A tyrosine on a strand of the target offered the starting antibody both a ring to rest against and a hydroxyl for hydrogen bonding, close to a loop rich in aspartate. The target was a DUF6504 domain-containing protein from the FCB group, and the binder was an Fv made of VH and VL.

Target sequence: MKSYHEPIDVAIGDDGMPYKWRWRKSVWRVLRILDRWVLQSRWWTDPSGLEKRDYLLVEATPEAPRSCAIEDGIAVEIYLQGEGDAWILARILH

Starting design: VH: EVQLQESGPSLVKPSQTLSLTCSVTGDSKTNYLWNWIRKFPGNKLEYMGYILYSGITEYNPSLESRISITRDTSKNQYYLQLNSVTTEDTATYFCARTHQTRIDVYWGQGTTLTVSS VL: QAVVTQESALTTSPGETVTLTCRSSTGAVASGHTVNWVQEKPDHLFTGLIGGTSNRVPGVPARFSGSLIGDKAALTITGAQTEDEAIYFCALSHNHLWVFGGGTKLTVL

In silico complex, binder last:
Amino acid sequence: MKSYHEPIDVAIGDDGMPYKWRWRKSVWRVLRILDRWVLQSRWWTDPSGLEKRDYLLVEATPEAPRSCAIEDGIAVEIYLQGEGDAWILARILH
Amino acid sequence: EVQLQESGPSLVKPSQTLSLTCSVTGDSKTNYLWNWIRKFPGNKLEYMGYILYSGITEYNPSLESRISITRDTSKNQYYLQLNSVTTEDTATYFCARTHQTRIDVYWGQGTTLTVSS
Amino acid sequence: QAVVTQESALTTSPGETVTLTCRSSTGAVASGHTVNWVQEKPDHLFTGLIGGTSNRVPGVPARFSGSLIGDKAALTITGAQTEDEAIYFCALSHNHLWVFGGGTKLTVL
Repeated sequence: MKSYHEPIDVAIGDDGMPYKWRWRKSVWRVLRILDRWVLQSRWWTDPSGLEKRDYLLVEATPEAPRSCAIEDGIAVEIYLQGEGDAWILARILH
Repeated sequence: EVQLQESGPSLVKPSQTLSLTCSVTGDSKTNYLWNWIRKFPGNKLEYMGYILYSGITEYNPSLESRISITRDTSKNQYYLQLNSVTTEDTATYFCARTHQTRIDVYWGQGTTLTVSS
Repeated sequence: QAVVTQESALTTSPGETVTLTCRSSTGAVASGHTVNWVQEKPDHLFTGLIGGTSNRVPGVPARFSGSLIGDKAALTITGAQTEDEAIYFCALSHNHLWVFGGGTKLTVL
């Protein structure tokens, strides 16, 4: 498991959910959504509002290799920061 | 404002590669889709594909074997390449900016490309 | 794969309400797609009107509205103006790839 907290540019599907993103030099495809949760705002950093993170735990795989068989996805934690469009890759769980 | 301007040759011979540039002035950040669309003689529109700032692309399957969309973020430019053109590729080509999560639709003025011997 | 069908032409008068429709060959225009409406005026002047099925692009007059009616998408112009004479295209979005209809020529007399 390694933490990154790096911005990612996410392609959003017709259901409003991410379906792929680019991270460093690989394109990752979402195979399924495993879990969701919301981290509440930290009031001491923004007295007027809310620093909210909408987390998704997804199973995802690099798009390029065709190694056979079933997609062996990797659990990746991503989040949408605030009410904006900024997606962040938080951690890769493996 | 954002302004989009297509540029490239007005005439290309069959079997050659079409190359067009979309030059963007104004805001060019993440969360936008940079689309290519063409209008044929006869007024039919075809969506060709998009690229994100990060370089992620999606192409119309009918064009997938011939199309490449790329970008140079330092120049704020987006490029369309279409290989092995035929007279059926004669059209007016547009770039358009859309937003992934907000309503934001801006079109360039278009550039007309003729494929002819 | 989908064929998107629009009326080829409609005629209206200033002040009247007109509704243009957009139908998919694959079934009802559902929440699994988004619908965009664009206006084309002479000299290839394309202006986005509606995105996300019902959301007006900033700067577009309030007389333009988008909706779903039955299994179709609809663009309604409430109180048509003479400057609304144009060709109107709908586009169905699937994974951000658009499929355009054939366009409706609206005449305002």

Numbering runs sequentially along each chain, and binder residues carry the label VH or VL. The tyrosine, target Y19, was hydrogen-bonded to VH Y50 and VH E58, while CDR-H2, CDR-H3 and CDR-L3 followed the target loop from D9 to D14. All structures and changes in binding described here came from computation, not experiment. Each variant was built on the incumbent, the best design up to that point, and compared with it.

## Variant 1: VL 34

With T to L at position 34 of VL, the design was predicted to bind better. The threonine in CDR-L1 had made no lasting contact, whereas the leucine lay against target G16 and shared a main-chain hydrogen bond with target D14. The backbones of VL H94 and VL H96 also gained bonds to D14, although VH Q100 lost its bond to target I12. The larger nonpolar side chain may have helped seat VL against the loop. This variant became the incumbent.

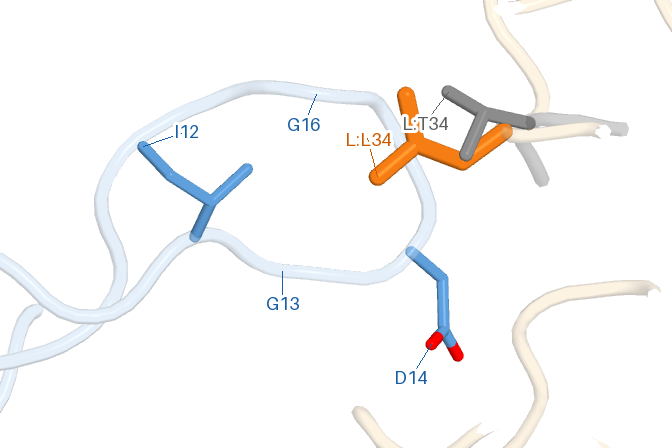
T (gray) to L (orange) at VL position 34, with target I12, G13, D14 and G16 in blue and the old binder laid onto the new pose. The close-ups each come from a single predicted structure, whose polar contacts are dashed; the description keeps to bonds found in a majority of the models.

## Variant 2: VH 99

The replacement of H to L at position 99 of VH left predicted binding about the same. In CDR-H3, histidine had grazed target G84, and leucine instead rested on target D85. A hydrocarbon cannot pair with a carboxylate, which may explain why the contact added little. Histidine was retained.

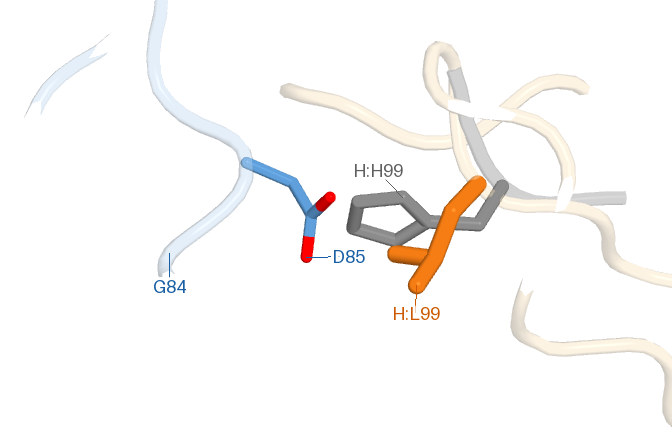
H to L at VH position 99, beside target G84 and D85.

## Variant 3: VH 29

K to Y at position 29 of VH made no appreciable difference to predicted binding. Neither side chain at this CDR-H1 position touched the target consistently, and the incumbent stayed.

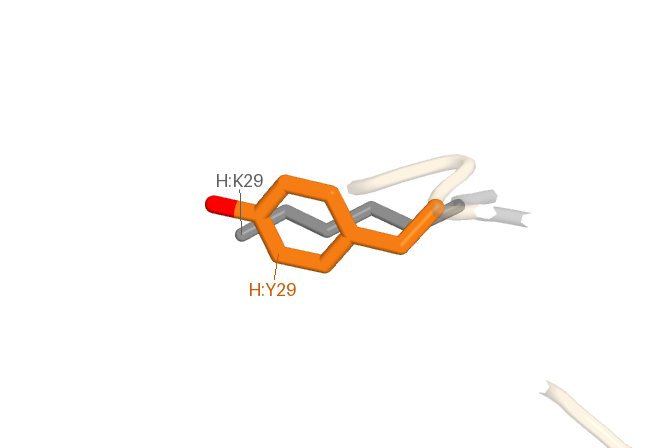
K to Y at VH position 29, with no target residue near enough to be drawn.

## Variant 4: VH 58

After E to L at position 58 of VH, predicted binding was weaker. The CDR-H2 glutamate had formed a salt bridge with target K20 and had both touched and hydrogen-bonded to target Y19. Leucine merely brushed the tyrosine. Loss of the polar pairing was the likely cost, which new hydrogen bonds elsewhere did not repay.

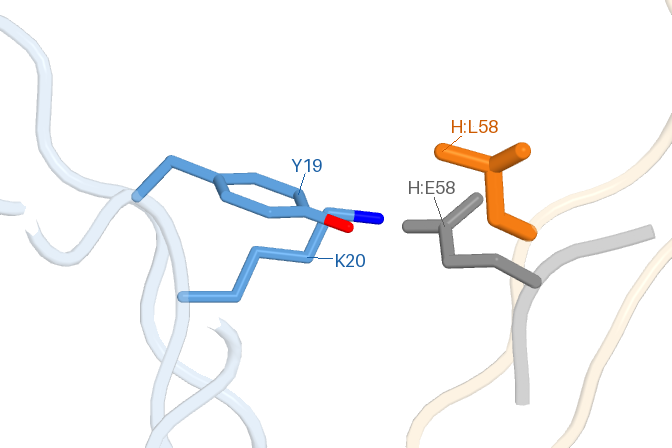
E to L at VH position 58, facing target Y19 and K20.

## Variant 5: VH 100

A variant carrying Q to K at position 100 of VH was predicted to bind about as well as the incumbent. Lysine preserved this CDR-H3 residue's hydrogen bond to the backbone of target V10 and added a salt bridge with target D9. Meanwhile, VL H94 lost its bond to target D14. Gains and losses may have cancelled, and glutamine stayed.

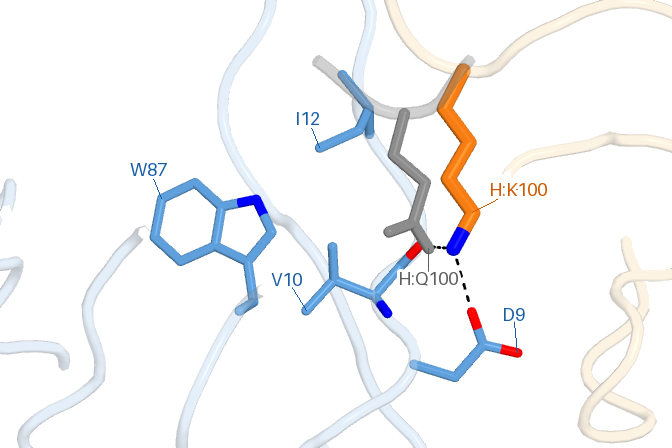
Q to K at VH position 100, among target D9, V10, I12 and W87.

## Variant 6: VL 97

Changing L to Y at position 97 of VL left predicted binding essentially unaltered. The CDR-L3 leucine had only skimmed target D14, and tyrosine found no stable partner, so little seemed to be at stake. The replacement was not kept.

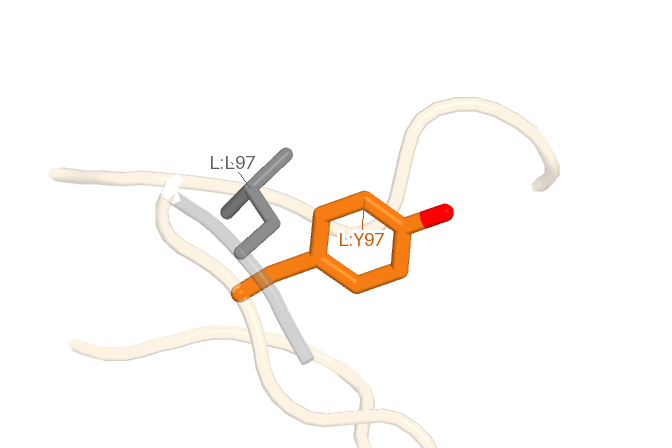
L to Y at VL position 97, with no target residue within drawing distance.

## Variant 7: VH 54 and VL 93

S to D at position 54 of VH, together with S to E at position 93 of VL, made predicted binding far weaker. VH S54 in CDR-H2 had hydrogen-bonded to target D9 and R22, and VL S93 in CDR-L3 to target D14. The variant could not be placed reliably on the target. Each replacement put a carboxylate where a serine had met an aspartate, so repulsion was plausible, but their effects could not be separated.

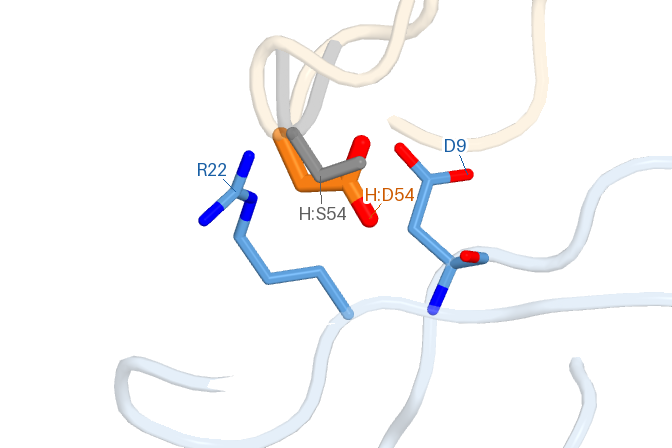
S to D at VH position 54, near target D9 and R22, with the variant laid onto the earlier pose.

## Variant 8: VL 96

With H to P at position 96 of VL, the antibody was predicted to bind worse. The CDR-L3 histidine had lain against target G13 and Y19 while its backbone bonded to target D14. Proline kept only a glancing contact with Y19, and VL H94 also lost its bond to D14. Proline lacks an amide hydrogen and restricts the main chain, which probably suited this backbone-mediated contact poorly.

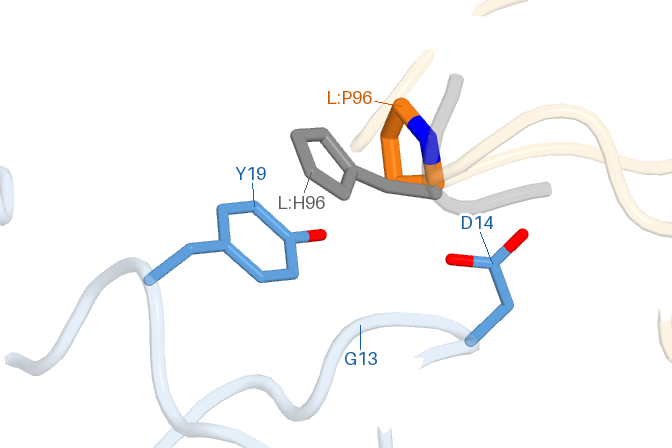
H to P at VL position 96, beside target G13, D14 and Y19.

## Variant 9: VH 31

For N to R at position 31 of VH, predicted binding was roughly unchanged. The CDR-H1 asparagine had hydrogen-bonded to the backbone of target D85, whereas arginine only brushed target D9, D85 and A86. No salt bridge formed despite the nearby acids, and the original bond appeared dispensable. The incumbent stood.

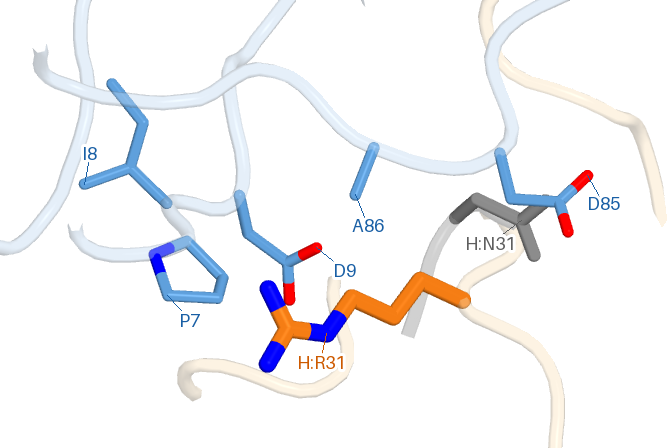
N to R at VH position 31, with target D9, D85 and A86 among the surrounding residues.

## Variant 10: VL 93

S to K at position 93 of VL brought no clear change in predicted binding. Lysine stayed against target D14 and exchanged serine's hydrogen bond for a salt bridge. VH Q100 gained contacts with target A11 and I12, but VL H94 lost its bond to D14. The aspartate seemed to accept a neutral donor or a positive partner about equally, and serine was retained.

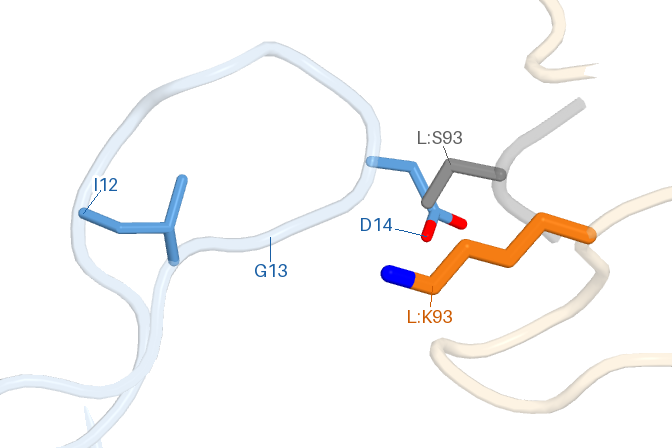
S to K at VL position 93, next to target I12, G13 and D14.

## Variant 11: VH 52 and VL 95

The variant combining L to H at position 52 of VH with N to R at position 95 of VL was predicted to bind worse. In CDR-H2, leucine had fitted against target D9 and A11, but histidine scarcely reached target V10. In CDR-L3, arginine kept the backbone bond to target D14 and added contact with target Y19. The binder shifted, and VH S54 lost its hydrogen bonds to D9. Disturbed CDR-H2 packing was a reasonable explanation, although neither replacement was tested alone.

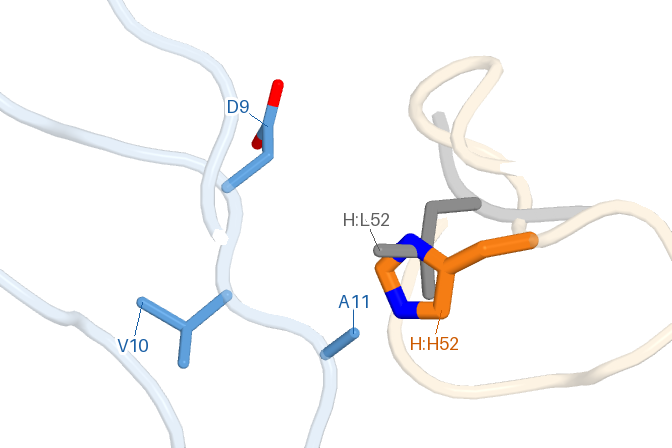
L to H at VH position 52, alongside target D9, V10 and A11.

## Variant 12: VH 52

On changing L to Y at position 52 of VH, predicted binding became much weaker. No dependable pose emerged to show what replaced leucine's contacts with target D9 and A11. Taken with the histidine variant, this suggested a space that suited a branched aliphatic side chain better than a rigid, polar ring.

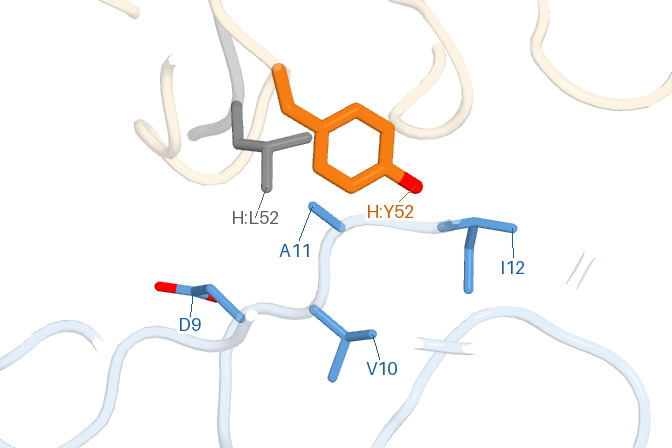
L to Y at VH position 52, with target D9 through I12.

## Variant 13: VH 31 and VL 96

Pairing N to H at position 31 of VH with H to E at position 96 of VL weakened predicted binding. VH H31 rested on target D85 and A86 in place of the earlier hydrogen bond. VL E96 still touched target Y19 and bonded to target D14 through its backbone, but it lost contact with target G13 and brought a negative charge close to D14. That repulsion was the likelier cause, since VH position 31 had tolerated arginine, though the pairing left this unproven.

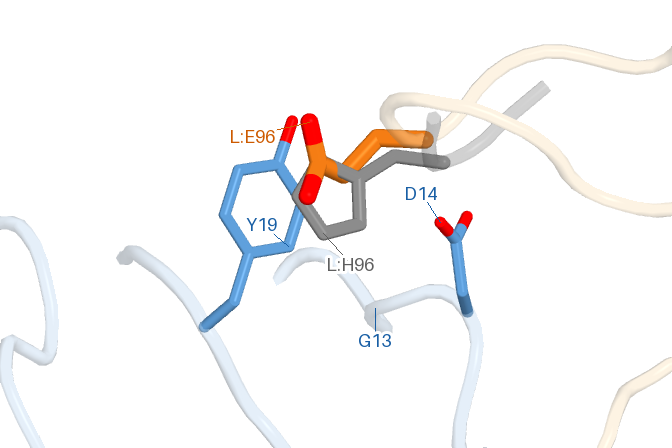
H to E at VL position 96, near target G13, D14 and Y19.

## Variant 14: VH 100

Q to R at position 100 of VH gave a design that was predicted to bind worse. Arginine lay against target I12 and gave up the hydrogen bond to the backbone of target V10. Lysine had carried the same charge while keeping that bond at no evident cost, so the fault probably lay in the size and shape of the guanidinium group.

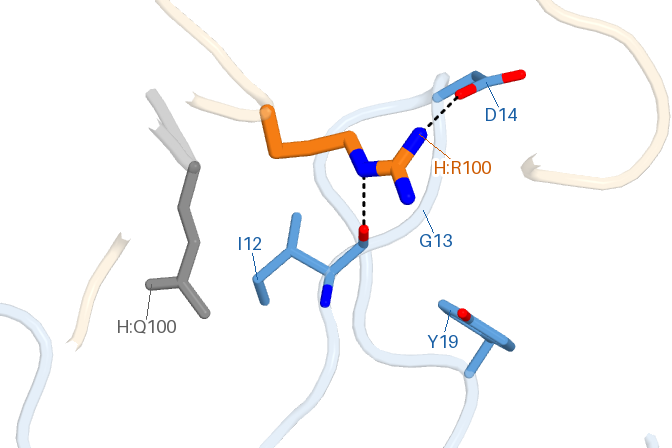
Q to R at VH position 100, with target I12, G13, D14 and Y19 and the old binder laid onto the new pose.

## Variant 15: VH 50 and VL 32

When Y to A at position 50 of VH accompanied G to S at position 32 of VL, predicted binding was far weaker. The CDR-H2 tyrosine had hydrogen-bonded to target Y19, and the CDR-L1 glycine had lightly touched target D14, D15 and G16. The new complex was too uncertain to interpret. Alanine could not supply the tyrosine's bond, and serine may have crowded the loop, so either could have been responsible.

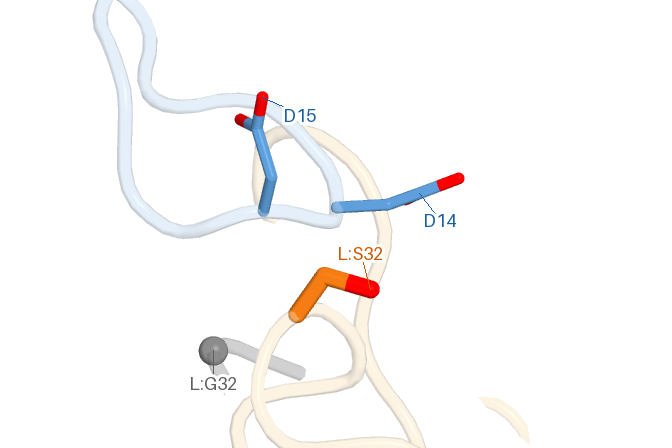
G to S at VL position 32, by target D14 and D15, with the variant laid onto the earlier pose.

## Variant 16: VH 29 and VH 101

With K to Y at position 29 and T to A at position 101, both in VH, the design was predicted to bind far better. VH position 29 still made no lasting contact. In CDR-H3, alanine settled against target L80, where threonine had found no stable partner. VH Q100 gained contact with target D9 and VL L34 with target D15, while VH E58 lost its packing against target Y19.

Because the tyrosine had been neutral alone, alanine was the probable source of the gain, although a joint effect remained possible. Its small nonpolar side chain may have allowed a closer approach to L80. Both replacements passed into the new incumbent.

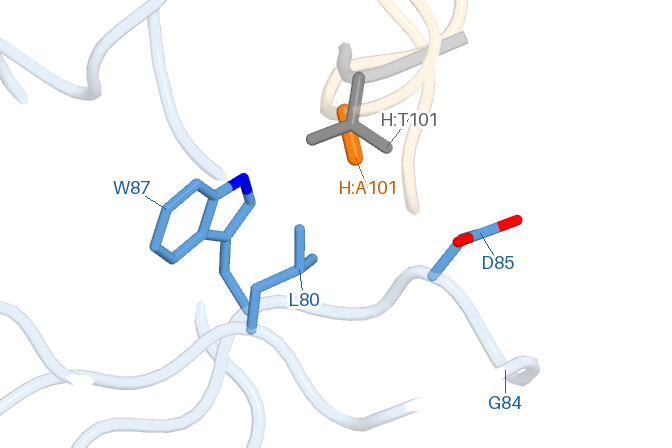
T to A at VH position 101, among target L80, G84, D85 and W87.

## Variant 17: VH 56 and VL 32

I to L at position 56 of VH, combined with G to S at position 32 of VL, left predicted binding much weaker. The CDR-H2 isoleucine had nestled against target W21, R22 and V27, and the glycine had skirted target D14 to G16. No trustworthy pose was obtained. Leucine's different branching may have spoiled the fit, but the serine had now appeared in two large losses, making it a suspect without isolating its effect.

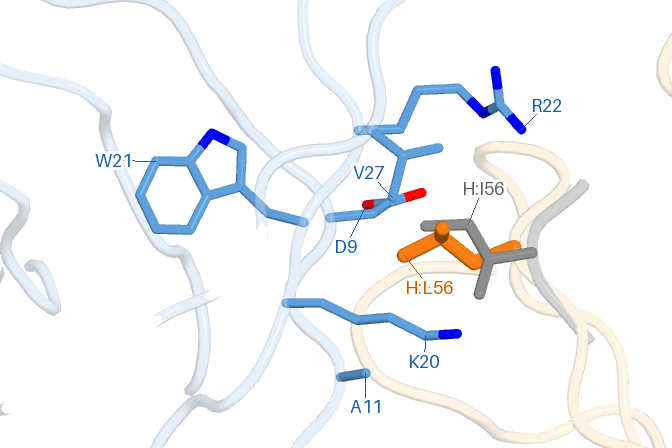
I to L at VH position 56, near target W21, R22 and V27, with the variant laid onto the earlier pose.

## The resulting design

The best design was variant 16, carrying T to L at position 34 of VL, with K to Y at position 29 and T to A at position 101 of VH. It was predicted to bind far better than the starting antibody, and its interface was modelled with moderate confidence.

Final design: VH: EVQLQESGPSLVKPSQTLSLTCSVTGDSYTNYLWNWIRKFPGNKLEYMGYILYSGITEYNPSLESRISITRDTSKNQYYLQLNSVTTEDTATYFCARTHQARIDVYWGQGTTLTVSS VL: QAVVTQESALTTSPGETVTLTCRSSTGAVASGHLVNWVQEKPDHLFTGLIGGTSNRVPGVPARFSGSLIGDKAALTITGAQTEDEAIYFCALSHNHLWVFGGGTKLTVL

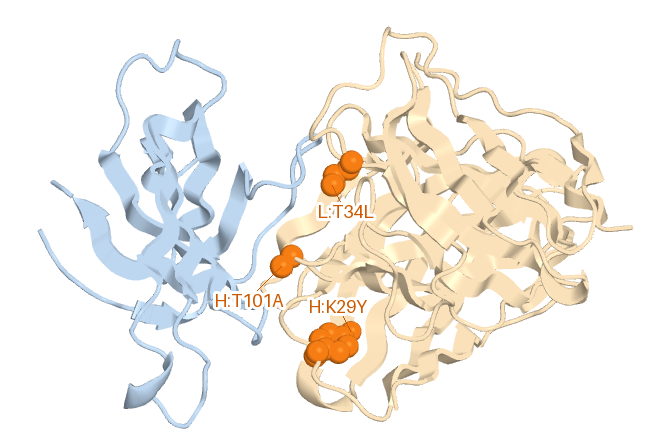
The whole final complex, with the target pale blue, the binder pale orange and side chains that differ from the start as orange spheres.

## What the target asked of a binder

The predictions favored hydrogen-bonding partners along the acidic loop. VH S54 and VH Q100 met target D9, while VL S93 and the backbones of VL L34, N95 and H96 gathered around target D14. Lysine was tolerated at VH 100 and VL 93 without benefit. On the neighboring strand, the predictions favored glutamate at VH 58, opposite target K20 and sharing target Y19 with VH Y50.

For packing, they favored aliphatic side chains of fitting size: leucine at VL 34 against target G16, leucine at VH 52 against target A11, and probably alanine at VH 101 against target L80. Keeping VH Y50, VH I56 and VL G32 appeared prudent, though that evidence came only from paired replacements. The changes to avoid were rings at VH 52, leucine at VH 58, arginine at VH 100, proline at VL 96 and, by inference from paired replacements, acidic side chains facing target D9 or D14.